Endonuclease, Uma2 family, from *Micromonospora* (restriction endonuclease fold; possibly one domain of the protein): MTAALHDEFPPPGEWTTDDLDRLPDDGRRRPELLDGNLLMSPSPTRLHQSIAGRLMAALEETCPADLDVTQGVEVRISRRRSFIPDLLVAELDASVRNPSQYRANEVLLVVEIVSEGSRSIDRVLKPALYAEADIPYFWRIETEAGIVVHAHKLDPVKQVYVEQARMTDGILLPEPWEMDIPLARITPRSR

Starting nanobody, numbered sequentially along the chain: QVQLVESGGGPVEAGGSLRLSCAASGRTSDIILMAWFRQAPGKEREFLSVLLLSVAITSIADSVKGRFTMSRDPAKITVYLQMNGLKPEDTAVYYCAAVSRRNLGILSGSDDDYDWGQGTQVTVSS

Modelled complex:
Amino acid sequence: MTAALHDEFPPPGEWTTDDLDRLPDDGRRRPELLDGNLLMSPSPTRLHQSIAGRLMAALEETCPADLDVTQGVEVRISRRRSFIPDLLVAELDASVRNPSQYRANEVLLVVEIVSEGSRSIDRVLKPALYAEADIPYFWRIETEAGIVVHAHKLDPVKQVYVEQARMTDGILLPEPWEMDIPLARITPRSR
Amino acid sequence: QVQLVESGGGPVEAGGSLRLSCAASGRTSDIILMAWFRQAPGKEREFLSVLLLSVAITSIADSVKGRFTMSRDPAKITVYLQMNGLKPEDTAVYYCAAVSRRNLGILSGSDDDYDWGQGTQVTVSS
């Protein structure tokens, strides 16, 4: 972005989802929107992308017929707040419209795989904002010292996530649907 | 540019309380969020809490949940960290941090986005 384009962009802090839609699609990773501010994440590592892809496949194997698993699709919380979780699970009815973005009330689960460069945002701020948006389930996956899955469920009265499990051997959960995903299934090939 | 000045640190007995303050000056209208971190000797900087100014949402790290509370002065850009039930393990330099709007409102989403204060020492004795 150059100074010659500044008249076409909103003032700093006043970005909206309409402004996101006006950005050229040049094949670069789309920015997220944090209360009127663009949020650019570092490019993901090979390890991050490998875990995301393996988890996508594992979730699809047992995903209930009324749900859909996808990755890298925008969740539009408000006109000023929009995130792109690494994976999400949505209502199938929303997915059959082939959307470029989901509304928060169509999303059952968001998964964030933590990168080094976004640790405080991913660990604390995004969960609070997903919870405020009433998204029922949130997972944080840590990768630095092996794969650790922190699975959370929304307390809808307090609008906070409550950690259900911290899992190092795989994903063994009764909800959002019954899952038994061994660690090896989501662990990339060596190195 | 934003300048941050922490205060309220010092020695305290275990089980005691302290209230840290962080006063922001400079281009404070550009601040999006403010945060507290700490760093014990020989350890990595640890995230403690964040406040998103647009909607006054706070979040606290699990390690101090129930003991530490973050708040703000609504009349000015000053944030507080109320620390209760202090333990010797809480001994550290406590840092205030802020993320400000950049040109075009673009953020990298990393800890490099923060402007940092100089820190205030908290020393908890048994």
């Amino acid at each position: 972005m150059t100074a010659a384009l500044h008249d076409e962009f909103p003032p700093p802090g006043e970005w909206t989802t309409d402004d996101l839609d006006r950005l050229p699609d040049d094949g670069r990773r789309r920015p997220e929107l944090l209360d009127g501010n663009l949020l650019m994440s570092p490019s993901p590592t090979r390890l991050h992308q490998s875990i995301a892809g393996r988890l996508m496949a594992a979730l699809e194997e047992t995903c209930p017929a009324d749900l859909d698993v996808t990755q890298g699709v925008e969740v539009r919380i408000s006109r000023r707040r929009s995130f792109i979780p690494d994976l999400l699970v949505a209502e199938l009815d929303a997915s059959v419209r082939n959307p470029s973005q989901y509304r928060a009330n169509e999303v059952l689960l968001v998964v964030e795989i933590v990168s080094e460069g976004s640790r405080s945002i991913d660990r604390v701020l995004k969960p609070a904002l997903y919870a405020e948006a009433d998204i029922p389930y949130f997972w944080r996956i840590e990768t630095e010292a092996g794969i650790v899955v922190h699975a959370h469920k929304l307390d809808p009265v307090k609008q906070v996530y409550v950690e259900q499990a911290r899992m190092t051997d795989g994903i063994l959960l009764p909800e959002p649907w019954e899952m038994d995903i061994p660690l090896a299934r989501i662990t990339p090939r060596s190195r | 540019q934003v300048q941050l000045v922490e205060s309220g640190g010092g020695p305290v007995e275990a089980g005691g309380s302290l209230r840290l303050s962080c006063a922001a000056s400079g281009r404070t209208s550009d601040i999006i969020l403010m945060a507290w971190f700490r760093q014990a000797p020989g350890k990595e900087r640890e995230f403690l809490s964040v406040l998103l100014l647009s909607v006054a949402i706070t979040s606290i790290a699990d390690s101090v949940k129930g003991r530490f509370t973050m708040s703000r002065d609504p009349a000015k850009i000053t944030v507080y960290l109320q620390m209760n039930g202090l333990k010797p393990e809480d001994t550290a330099v406590y840092y205030c941090a802020a993320v400000s709007r950049r040109n075009l409102g673009i953020l990298s989403g990393s800890d490099d986005d923060y402007d940092w204060g100089q820190g205030t020492q908290v020393t908890v004795s048994s």

No laboratory measurements lie behind these notes: the structures and the binding outcomes are all computational predictions.

## Round 1: leucine 52 to phenylalanine

The substitution in CDR2 is predicted to impair binding severely, so the starting design remains the incumbent. There, the binder's Leu52 rests against Leu125 and Leu129 on a target helix. With Phe52, the model no longer settles on a placement. The larger aromatic ring probably suits this greasy spot less well than leucine's compact chain.

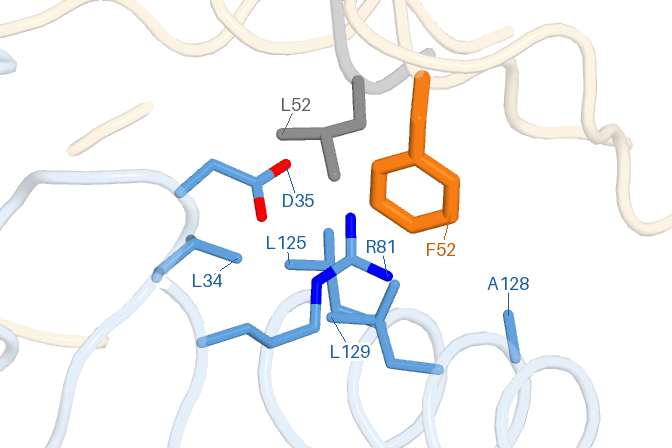
Leucine 52 to phenylalanine, with the old side chain gray, the new one orange and target residues blue, including Leu34, Leu125 and Leu129. In every panel, a dashed line is a polar contact in that particular model; the text follows the consensus of the predictions, so the two can differ.

## Round 2: valine 55 to tyrosine

The calculation strongly disfavors this CDR2 substitution, and the incumbent stays. The binder's Val55 makes only light contact with the target's Asp35 and Arg81, and Tyr55 leaves the complex without a reliable modelled arrangement. Tyrosine is much bulkier than valine, so crowding is a likely reason.

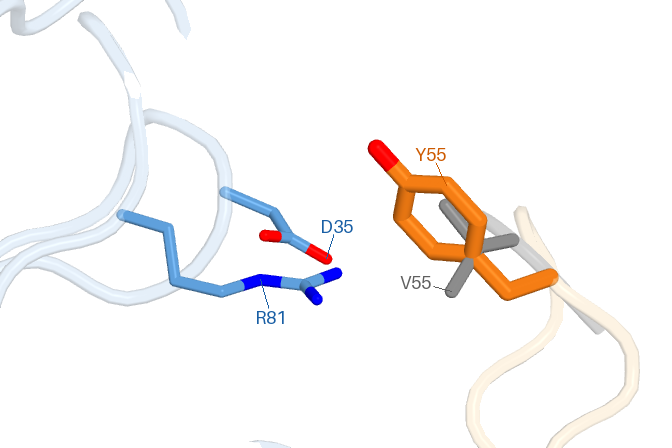
Valine 55 to tyrosine, shown with target residues Asp35 and Arg81.

## Round 3: aspartate 111 to glutamine

Predicted binding is sharply reduced, and the substitution in CDR3 is not kept. The incumbent's Asp111 only grazes Ser120, in a target loop, and the Gln111 variant has no trustworthy pose. The change removes a negative charge while keeping a polar side chain. That charge may matter, but so slight a contact does not explain so large a loss.

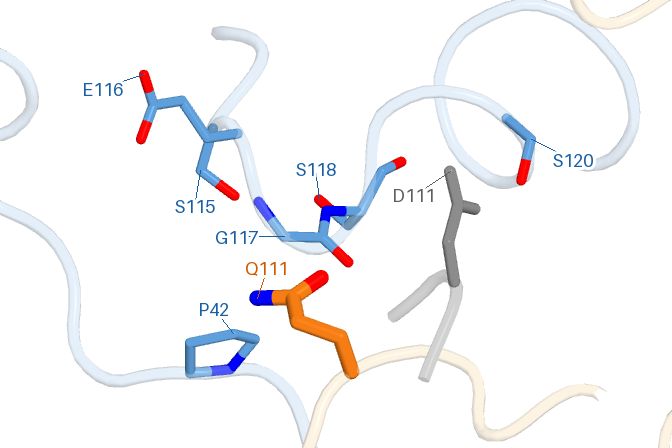
Aspartate 111 to glutamine, with the variant laid onto the earlier design's pose, near target residues Ser118 and Ser120.

## Round 4: isoleucine 57 to alanine

This CDR2 substitution is predicted to be deleterious, though less drastically than the first three, and the incumbent is unchanged. The binder's Ile57 lies against the target's helical Glu132, presumably against the carbon part of that side chain. Ala57 keeps the nonpolar character but loses most of the bulk, and the model cannot place the variant with confidence. Lost contact area is the simplest inference.

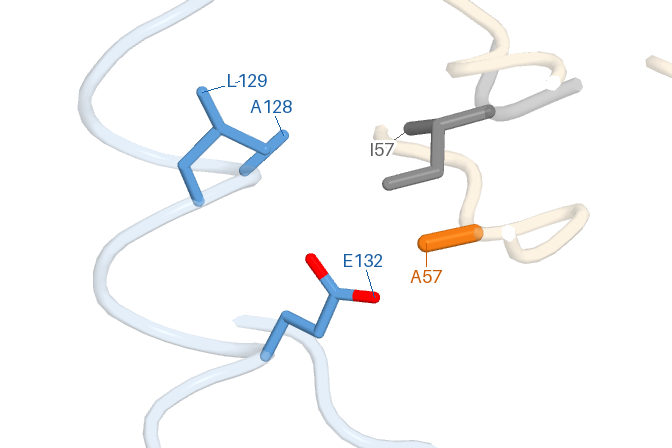
Isoleucine 57 to alanine, shown with target residues Ala128, Leu129 and Glu132.

## Round 5: serine 108 to methionine

The predicted effect is negative, and the starting design is retained. In CDR3, the binder's Ser108 lightly touches the target's Met40, Ser41 and Pro42. Met108 is longer and nonpolar, and no dependable interface emerges with it. A small, polar side chain may simply fit better here.

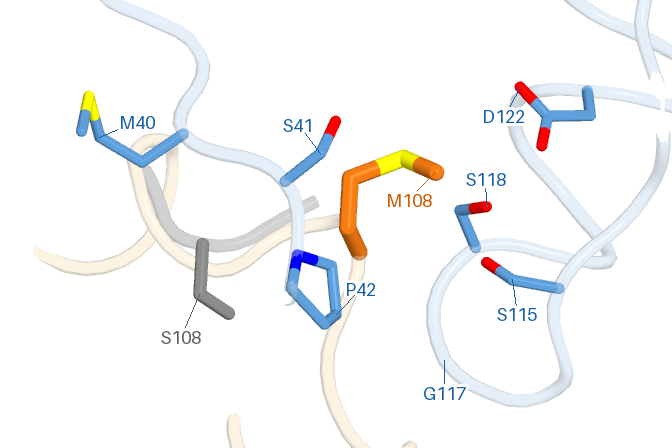
Serine 108 to methionine, with the variant laid onto the earlier design's pose, near target residues Met40, Ser41 and Pro42.

## Round 6: leucine 107 to tryptophan

Predicted binding is essentially unchanged, so the incumbent holds its place. The binder's Leu107 sits in CDR3 against Asn37 and Leu39 on the target, and its backbone pairs with that of Leu38 and Met40. Trp107 keeps only a light touch on Met40. Backbone bonds from Leu104 to Trp15 and from Gly105 to Leu38 also disappear, as does Tyr114's hydrogen bond to Ser120. The one gain is a hydrogen bond from the binder's Ser59 to the backbone of Val124. These contacts do not explain why the prediction holds level.

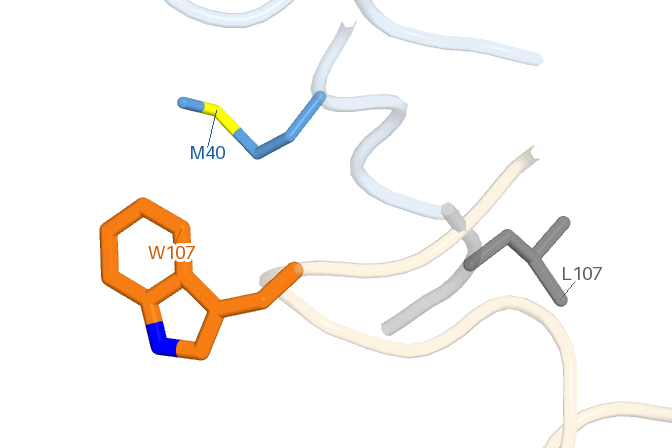
Leucine 107 to tryptophan, with the old binder laid onto the new pose, near target residue Met40.

## Round 7: serine 110 to glycine

This CDR3 substitution is predicted to impair binding, and the incumbent carries on. Neither Ser110 nor Gly110 has a lasting contact with the target. Elsewhere, the binder's Tyr114 gains contact with Ile121, while Leu52 loses its contact with Leu125. That exchange does not clearly account for the result; any effect of removing the serine side chain must be indirect.

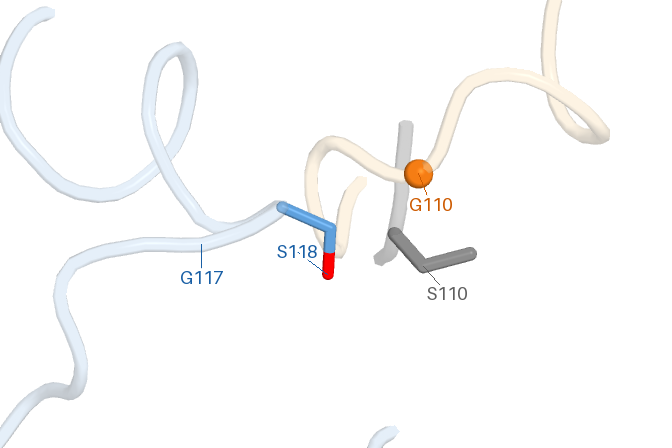
Serine 110 to glycine, shown with target residues Gly117 and Ser118.

## Round 8: valine 50 to arginine

The substitution is predicted to be strongly deleterious and is dropped. The binder's Val50, in CDR2, lightly meets Val124 and Leu125 on the target helix. Arg50 brings length and a positive charge to these nonpolar neighbors, and the modelled complex loses its definition. A charge with no evident partner is a plausible cause.

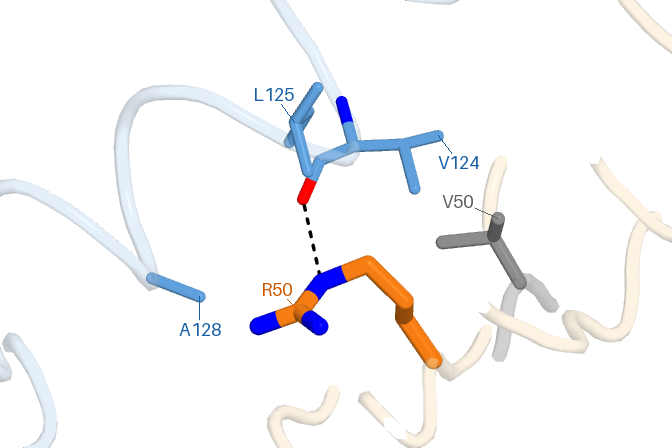
Valine 50 to arginine, shown with target residues Val124, Leu125 and Ala128.

## Round 9: valine 55 to leucine with glycine 105 to phenylalanine

Together, these substitutions are predicted to reduce binding greatly, leaving the incumbent in place. Val55 sits near the target's Asp35 and Arg81, while Gly105, in CDR3, pairs backbone to backbone with Leu38. Neither Leu55 nor Phe105 has a settled position in the model. Both changes add bulk, but the round cannot show which does the harm.

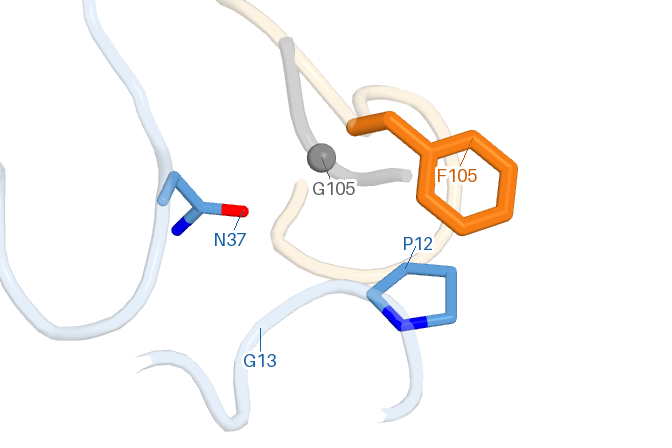
Glycine 105 to phenylalanine, shown with target residues Pro12, Gly13 and Asn37.

## Round 10: glycine 109 to leucine

This CDR3 substitution is predicted to improve binding, and the Leu109 design becomes the incumbent. Gly109 offers the target only a backbone pairing with Met40. Leu109 gives that up and rests against Leu39 and Ile121 instead. The binder's Ser59 gains a hydrogen bond to the backbone of Val124, while Tyr114 loses its bond to Ser120. The likeliest benefit is new nonpolar contact where glycine had no side chain to offer.

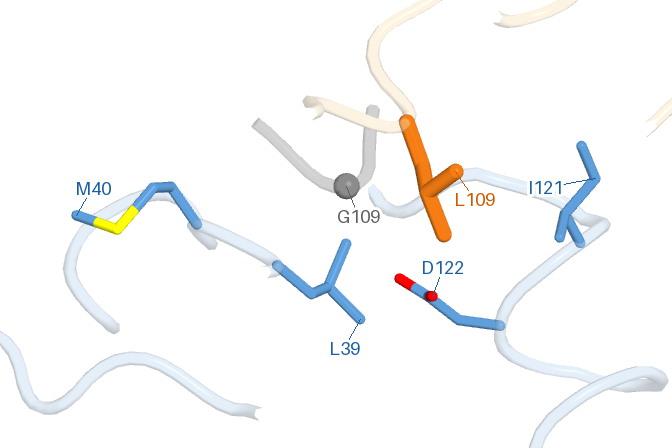
Glycine 109 to leucine, shown with target residues Leu39, Met40, Ile121 and Asp122.

## Round 11: arginine 101 to lysine

The substitution is predicted to be neutral, and the incumbent keeps Arg101. This CDR3 residue lies over Pro12 and Gly13 in a target loop and hydrogen-bonds to Asn37. Lys101 preserves the loop contacts but not that bond. Both side chains are long and positively charged, which may be why the exchange costs so little in the calculation.

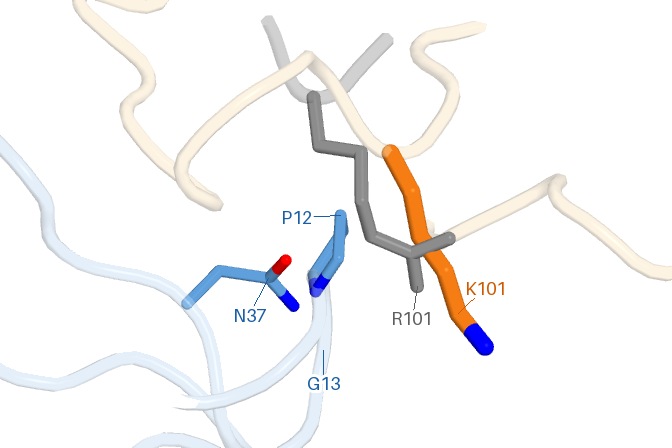
Arginine 101 to lysine, shown with target residues Pro12, Gly13 and Asn37.

## Round 12: leucine 33 to glycine with valine 55 to isoleucine

The calculation strongly disfavors the pair, and neither change is carried forward. The incumbent's Leu33, in CDR1, sits against the target's Ile121; Val55 brushes Asp35 and Arg81. With Gly33 and Ile55, the pose becomes uncertain. Gly33 gives up a nonpolar side chain and Ile55 adds a little bulk, but their separate effects remain unknown.

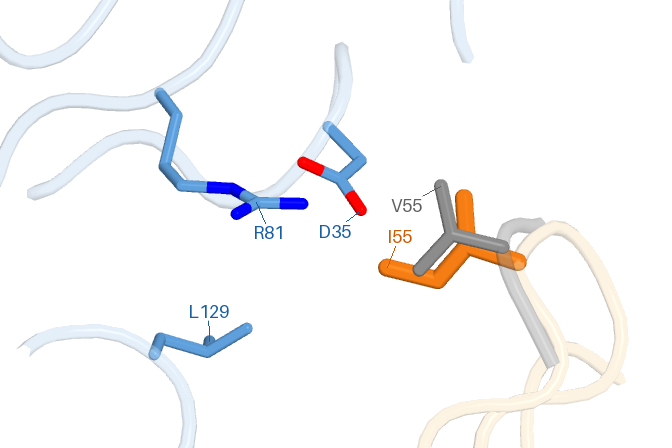
Valine 55 to isoleucine, shown with target residues Asp35, Arg81 and Leu129.

## Round 13: leucine 52 to phenylalanine, on the Leu109 background

Retested on the new incumbent, the substitution is again predicted to impair binding by a wide margin, and Leu52 stays. This time the model does place the variant. Leu52 touches the target's Leu34, Leu125 and Leu129; Phe52 keeps only Leu125. The binder's Ser54 also loses contact with Asp35, and Ser59 its hydrogen bond to the backbone of Val124. The larger ring appears to fit this nonpolar site poorly.

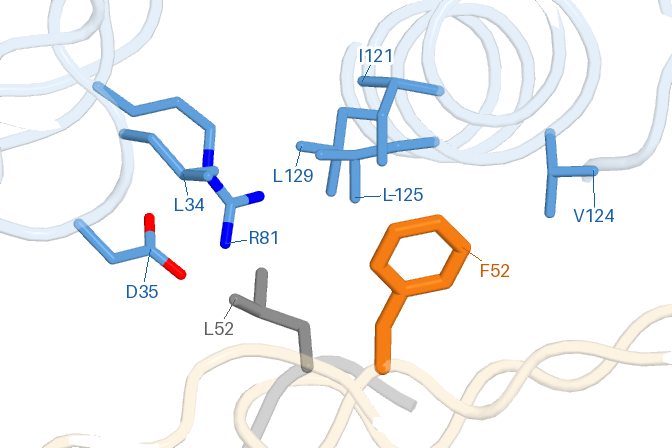
Leucine 52 to phenylalanine on the later design, shown with target residues Leu34, Asp35, Val124, Leu125 and Leu129.

## Round 14: isoleucine 32 to valine

Predicted binding is improved, and the Val32 design takes over as the incumbent. In CDR1, Ile32 and Val32 both rest against the target's Asn37. The neighboring Leu33 gains contact with Leu125, although Leu107 loses its backbone pairing with Met40. Valine is slightly smaller and equally nonpolar, which may ease the local fit, but the contacts offer only modest support for that reading.

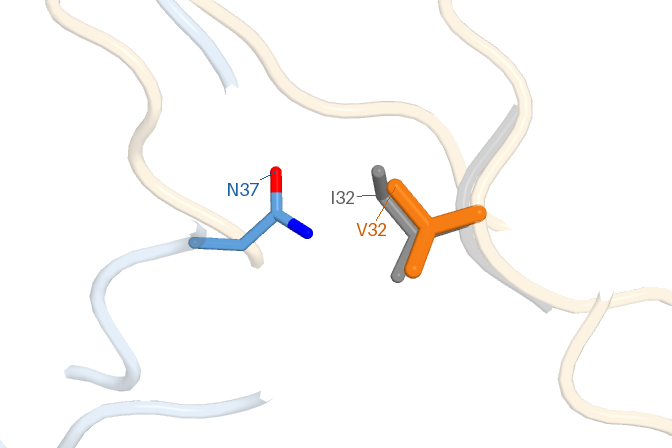
Isoleucine 32 to valine, shown with target residue Asn37.

## Round 15: isoleucine 57 to leucine with leucine 104 to isoleucine

The combined substitutions are predicted to be beneficial, and both are carried forward. In CDR2, Ile57 presses on the target's Glu132, whereas Leu57 lightly touches Ala128, Leu129 and Glu132. In CDR3, Leu104 meets Phe9; Ile104 meets both Phe9 and Leu38, and keeps its backbone bond to Trp15. The binder's Arg101 also gains contact with Asn37. Both exchanges preserve size and nonpolar character, but the gain cannot be assigned to either one.

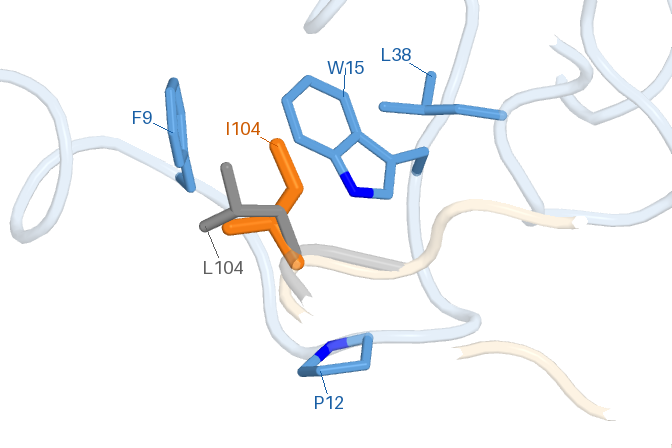
Leucine 104 to isoleucine, shown with target residues Phe9, Pro12, Trp15 and Leu38.

## The final design

The round 15 design is the overall best, with predicted binding far better than the start. It carries Val32, Leu57, Ile104 and Leu109: QVQLVESGGGPVEAGGSLRLSCAASGRTSDIVLMAWFRQAPGKEREFLSVLLLSVALTSIADSVKGRFTMSRDPAKITVYLQMNGLKPEDTAVYYCAAVSRRNIGILSLSDDDYDWGQGTQVTVSS

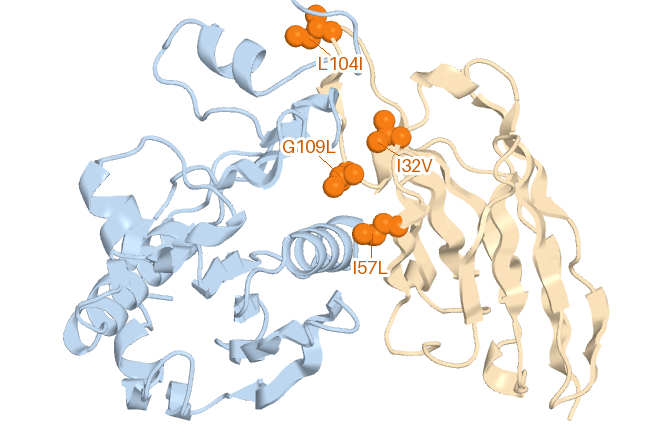
The whole final complex, with the target pale blue, the binder pale orange and the side chains that differ from the start as orange spheres.

## What this target wants from a binder

The predictions favor a nonpolar CDR2 face against the target helix around Val124, Leu125 and Leu129. Position 52 favors leucine over phenylalanine on both backgrounds tried, and position 50 favors valine over a charged arginine. Position 57 seems to need nonpolar bulk: alanine is disfavored, while leucine is accepted within a winning pair. At position 55, valine is the safe choice. Tyrosine fails alone, and leucine and isoleucine fail only in company, so the case against them is weaker.

CDR3 carries much of the rest. A long, positive side chain at 101 suits the loop at Pro12 and Gly13, with arginine and lysine predicted to be equivalent. A branched nonpolar residue at 104 suits Phe9, and leucine at 109 reaches a nonpolar patch that glycine leaves uncovered. Gly105 pairs with the backbone of Leu38 and is best left alone, though its replacement was tested only in a pair. Serine at 108 and 110 and aspartate at 111 are also worth keeping, even though their contacts explain little.

In CDR1, valine at 32 is favored over isoleucine beside Asn37, and leucine at 33 supplies nonpolar contact. The main things to avoid are added bulk at 52 and 55, charge at 50 and lost bulk at 57.